# Reading the interface of a minibinder for a Providencia DUF5329 protein

An isoleucine sits among serines and a threonine in a loop of the target, the DUF5329 domain-containing protein from Providencia. This hydrophobic spot in polar surroundings lies near a helical face bearing lysines and a histidine. The binder is a helical minibinder of 63 residues.

Target sequence: MIFLTIFVTTKALALSPEEKMRTEALLTELGKQQNLTFTRNGSGHSAPEAESHLRLKLGKTEKRLQTTEQFIDNVASKSSITGEEYQVTDAQGKVTSANQYLHDLLKNNVDKKPNNPFYPLPINEAPQ

Starting binder: LTEEQKRQVKEVRRVAKENGMSEAIISMHAAELQDEGGQDPALFGYLLREIYAKIYRERAARQ

The two are predicted to dock like this:
């Protein structure tokens, strides 16, 4: 029996399979953040709400993107309409741009996991 | 979205296309308008006005 494998060659429409995996991992990691507030146009949102919002925007824009960094810079960091930058407030109350936060999250929590290192949880086994 | 907001999205998409905005950009703006504005009518109105301003600003820049 002969397998016929059909390769459909298309333009680079969206993120490559590797970049799509990076982007989806980034959004999954965002949605896991405890006590994070993601502020868009003056309105605060939880981490799961931010994940859902950015997944929606990814689905509407991915055919114009080639890299995860482009998604962060052009889509996830600011309003496409007004250019107003989104902000993140973390569990410690530190406010950063969504751009800086998402680039750090990509670098630290996505790109550092190529060999399946588990994400270590800080353990409060010795509360102070 | 209300039915009026749905009509407004449809109309701004038509106006954007007629004034030279690409479908890719129109789709991105419409998605943001619907997602961010769907829970807050004042935000919807603000974002809709900003899309119209962008449409005409970009048209003027092409001339």

All structures and outcomes here are predicted, and none comes from measurement. Each mutant is made from the best design so far, the parent sequence, and compared with it. Edits always refer to the binder.

## 1. L33W/E36W

In the L33W/E36W mutant, the binder's predicted hold on the target is far weaker. Both positions lie in helix 2, where L33 grazes target I81, while E36 forms a salt bridge with target R40 and hydrogen bonds with target N41 and H53. The mutant cannot be placed reliably on the target. Lost charge and added bulk are both plausible causes.

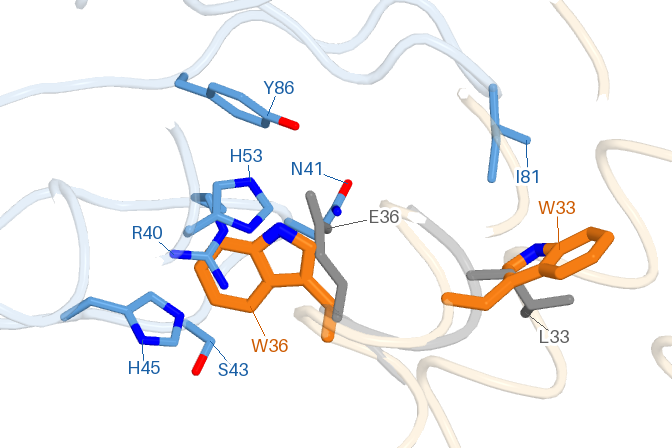
E36W and L33W laid onto the parent's pose near target R40, H53 and I81, with old side chains gray, new ones orange and target residues blue. These views use one predicted model apiece and draw its polar contacts as dashes; some don't hold up in repeat predictions, and the text doesn't count them.

## 2. E32N

In this binder, E32N sharply reduces predicted binding. E32, in helix 2, pairs with target K57, hydrogen-bonds to target S79 and S80, and rests against I81 beside them. Asparagine, shorter and neutral, probably cannot span this network, and no dependable binding arrangement emerges.

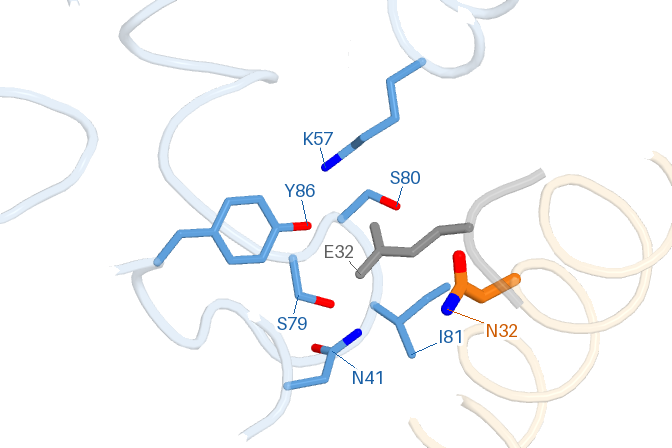
E32N with target K57, S79, S80 and I81.

## 3. M28L/D35S

The computed verdict on M28L/D35S is greatly improved binding. In helix 2, M28 lies against target T61 and S80; leucine keeps these and adds target K57 and K60, whose long aliphatic stems can suit a hydrophobic partner. S35 retains the hydrogen bond to target H53 but gives up the salt bridge to target R40.

Binder S27 also gains a hydrogen bond to target K60, while binder E36 loses one to target N41. Better packing may explain the gain, but neither edit is tested alone. This mutant becomes the parent sequence.

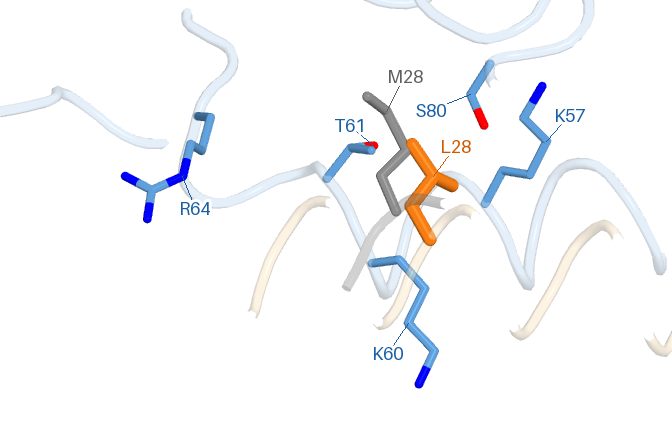
M28L with target K57, K60, T61 and S80.

## 4. E36Y/K54V

With E36Y/K54V, binding is expected to be severely compromised. Tyrosine removes the charge that pairs with target R40, and valine in helix 3 cannot reproduce the lysine's hydrogen bond to the backbone of target S80. The modelled complex is too uncertain to show what replaces them.

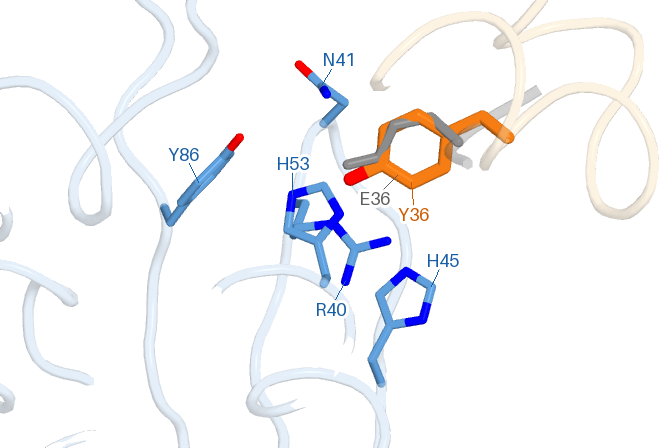
E36Y laid onto the parent's pose near target R40, N41 and H53.

## 5. L28A/K54N

L28A/K54N appears, in prediction, to impair binding greatly, leaving no well-defined complex. Alanine probably cannot fill leucine's space among target K57, K60, T61 and S80. Shortening binder K54 may also cost its bond to the target backbone.

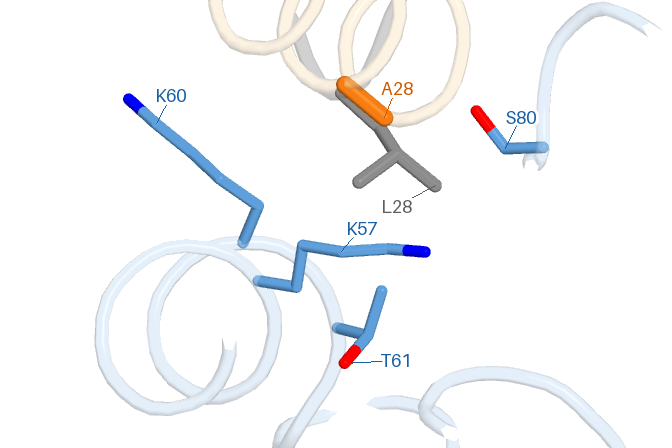
L28A overlaid on the parent's pose among target K57, K60, T61 and S80.

## 6. I25D

With I25D, the binder's modelled hold is stronger. I25, in helix 2, has no lasting target contact, whereas aspartate forms a salt bridge with target R64. Binder A24 now rests against that arginine too. Complementary charge likely explains the gain, and I25D is carried forward.

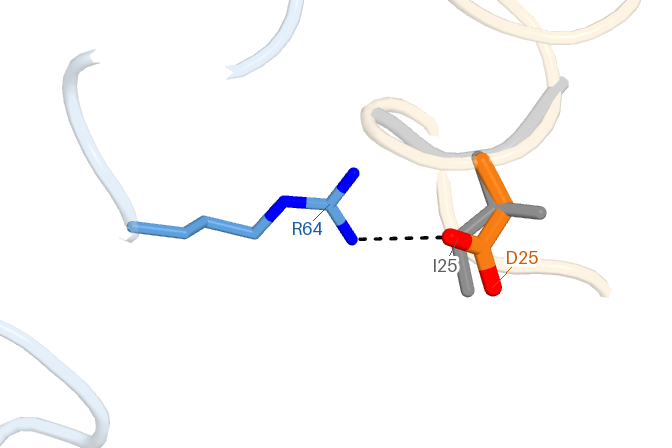
I25D with target R64.

## 7. L28S/E36R

L28S/E36R greatly reduces computed binding, and the binder finds no convincing placement. Serine withdraws hydrophobic bulk from the target's lysine stems, while arginine puts a positive charge where glutamate paired with target R40. Either could be responsible.

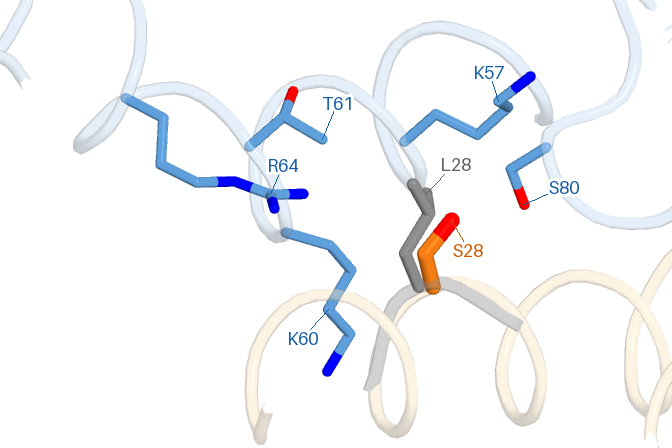
L28S laid onto the parent's pose near target K57, K60, T61 and S80.

## 8. H29F

For H29F, the predicted verdict is worsened binding. H29, in helix 2, touches target S80 and I81 and hydrogen-bonds to the serine. Phenylalanine keeps only the I81 contact. Binder L43 and K54 also lose their respective links to target N41 and S80. The larger ring may fit this loop poorly.

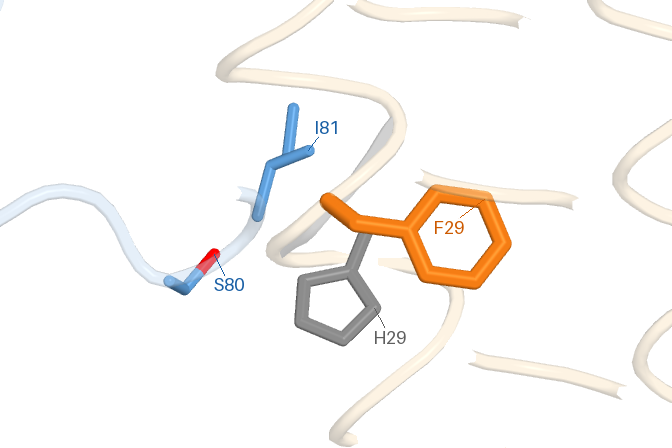
H29F with target S80 and I81.

## 9. D25T/L47M

If D25T/L47M were made, binding would be expected to suffer. Threonine trades the salt bridge with target R64 for a hydrogen bond, while methionine in helix 3 meets target I81 as leucine does. Binder E36 gains contacts with target N41, H53 and Y86, apparently without compensating. The lost charge pair is a plausible cause, though it is not isolated.

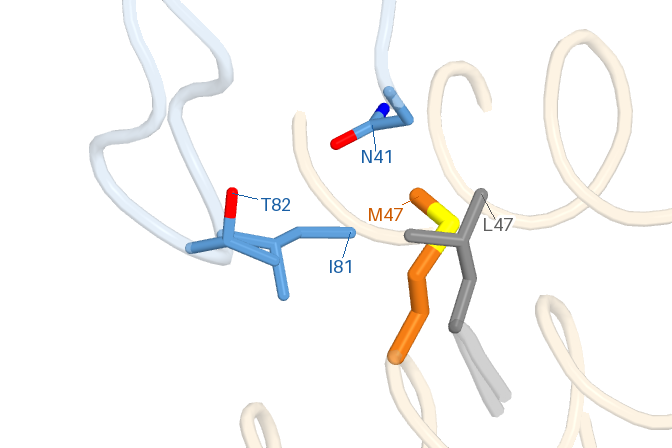
L47M with target N41, I81 and T82.

## 10. E32K

E32K is predicted to impair binding severely, with no trustworthy bound structure. Reversing the charge probably turns attraction to target K57 into repulsion and disrupts the hydrogen bonds to target S79 and S80.

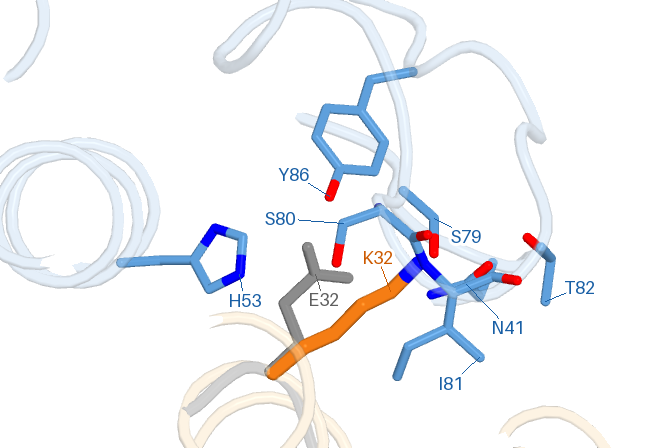
E32K overlaid on the parent's pose near target S79, S80 and I81.

## 11. S27D/H29L

In the S27D/H29L mutant, the computed hold is about unchanged. Aspartate, in helix 2, only brushes target K60, losing serine's hydrogen bond. Leucine loses histidine's bond to target S80 but, unlike phenylalanine, stays against both S80 and I81. Fit may therefore matter more than hydrogen bonding at position 29, although the edits could offset each other. The parent sequence is retained.

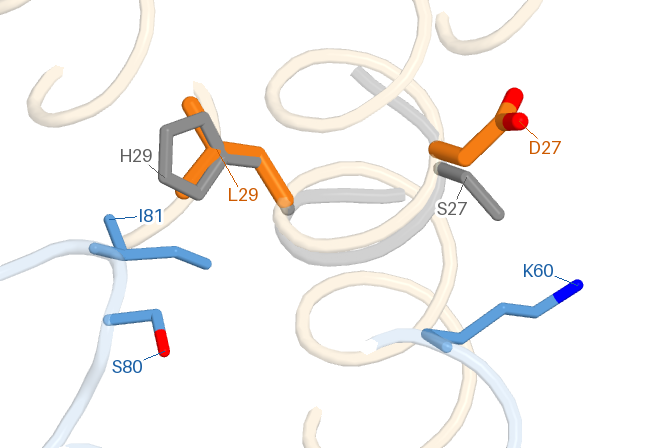
H29L and S27D with target K60, S80 and I81.

## 12. D40V/L47I

In this binder, D40V/L47I strongly reduces predicted binding and leaves its placement unresolved. Binder D40, in a loop, has no persistent target contact, and L47 leans on target I81. The contacts do not explain so large a loss, though β-branched residues might disturb the binder's own shape.

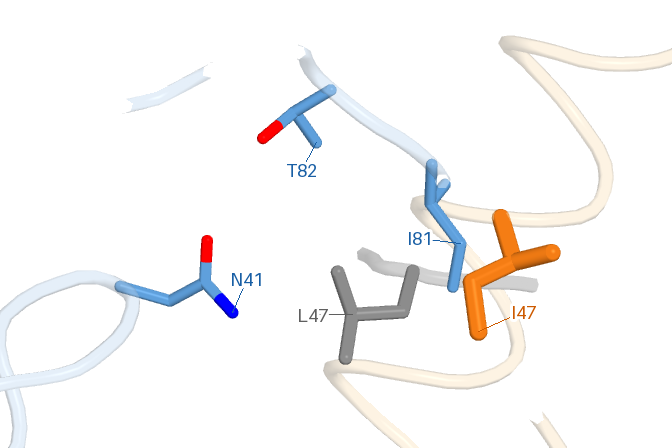
L47I laid onto the parent's pose near target N41, I81 and T82.

## 13. S35D/E50A

The modelled verdict on S35D/E50A is improved binding. In this parent sequence, S35 only skims target H53 and L56; the restored aspartate sits against both and hydrogen-bonds to the histidine. In helix 3, alanine largely gives up glutamate's contact with target T82. Either edit may contribute, and both are carried forward.

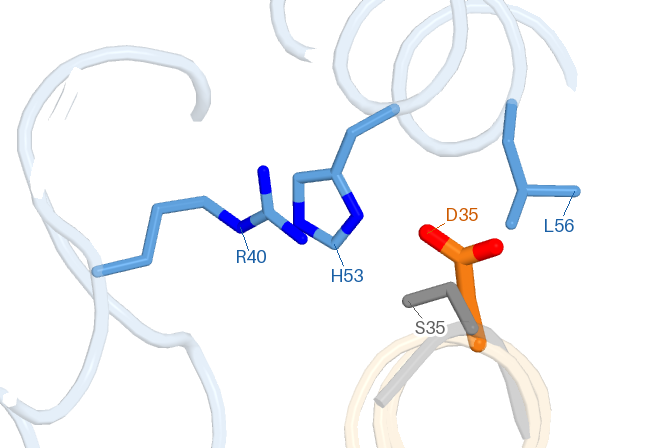
S35D with target R40, H53 and L56.

## 14. R59A

With R59A, binding is expected to be essentially untouched. Neither side chain at this helix 3 position makes lasting contact with the target. The edit is not kept.

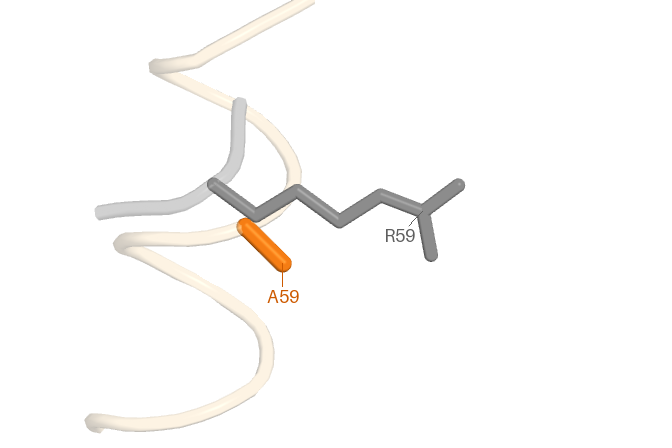
R59A, with no target residue close enough to draw.

## 15. G38E/I51L

G38E/I51L appears to improve computed binding. Position 38, in helix 2, has no stable target contact before or after, and L51, in helix 3, touches target I81 more lightly than isoleucine does.

The new contacts arise elsewhere: binder Q39 and D40 hydrogen-bond to target R40 and S43, respectively. Binder K54 exchanges its bond to target S80 for packing against I81, which binder L47 leaves. A small repositioning may be responsible. This mutant becomes the parent sequence.

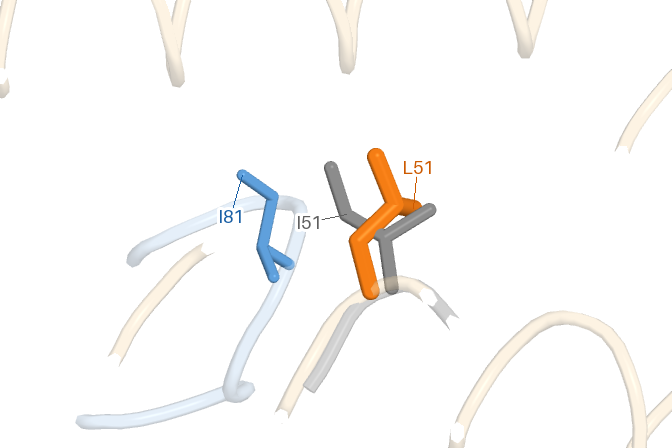
I51L with target I81.

## 16. E32S/A50W

In the E32S/A50W mutant, the predicted hold is far weaker. Serine scarcely reaches the target, losing glutamate's salt bridge to K57 and hydrogen bonds to S79 and S80. Tryptophan settles against target T82, while binder Y46 loses that contact. The other edits at position 32 suggest that losing glutamate is costly here too, though tryptophan may contribute.

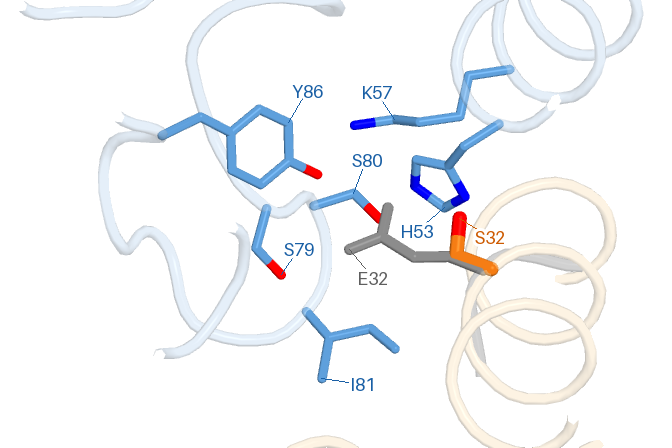
E32S with target K57, S79, S80 and I81.

## 17. L33W

Alone, L33W reduces predicted binding and is not kept. Both side chains merely graze target I81, and binder K54 regains its bond to target S80, so the contacts do not explain the decline. The larger loss with L33W/E36W suggests that E36W adds harm, although the parent sequences differ.

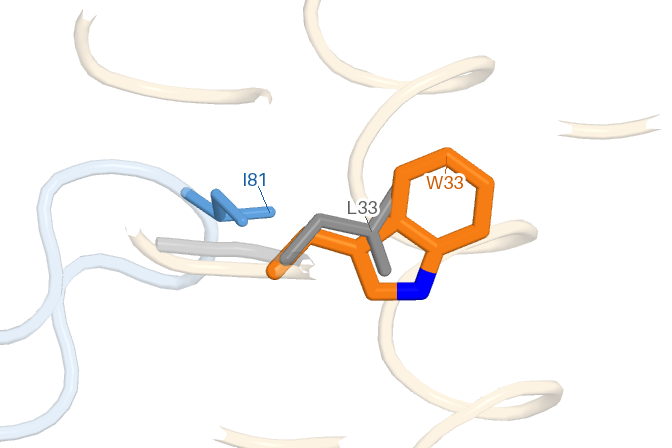
L33W with target I81.

## The best-ranked design

Mutant 15 ranks highest, with predicted binding far better than the start and a confidently modelled interface. It carries I25D/M28L/G38E/E50A/I51L, with position 35 back at aspartate.

Final binder: LTEEQKRQVKEVRRVAKENGMSEADISLHAAELQDEGEQDPALFGYLLRALYAKIYRERAARQ

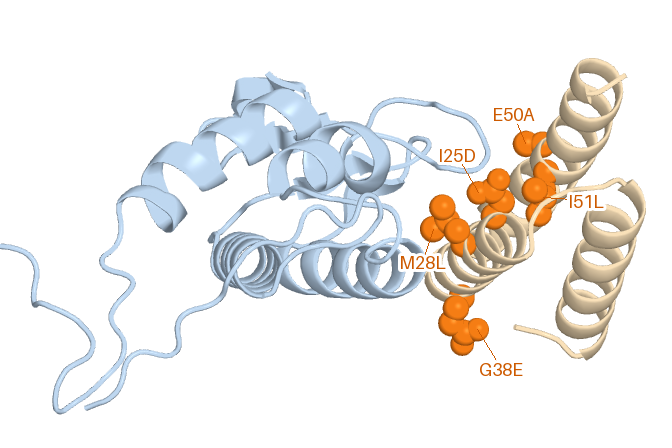
The whole final complex, with the target pale blue, the binder pale orange and side chains that differ from the start as orange spheres.

## What this target wants

The predictions favor an interface carried by binder helix 2. Glutamate at 32 links target K57 to the serine loop, and every mutant replacing it fares far worse. Leucine at 28 supplies hydrophobic packing against target K57, K60 and T61. Acidic side chains at 25, 35 and 36 meet target R64, H53 and R40, respectively. Position 29 suits histidine, or apparently leucine, lying against both target S80 and I81. Support for 28, 35 and 36 comes from paired edits, as does that for binder E38, A50 and L51 and for retaining D40 and L47.

The predictions disfavor shortening or reversing the charge of binder E32, phenylalanine at 29 and tryptophan at 33. Less directly, they argue against small residues at 28, a neutral residue at 25, and aromatic or positive side chains at 36.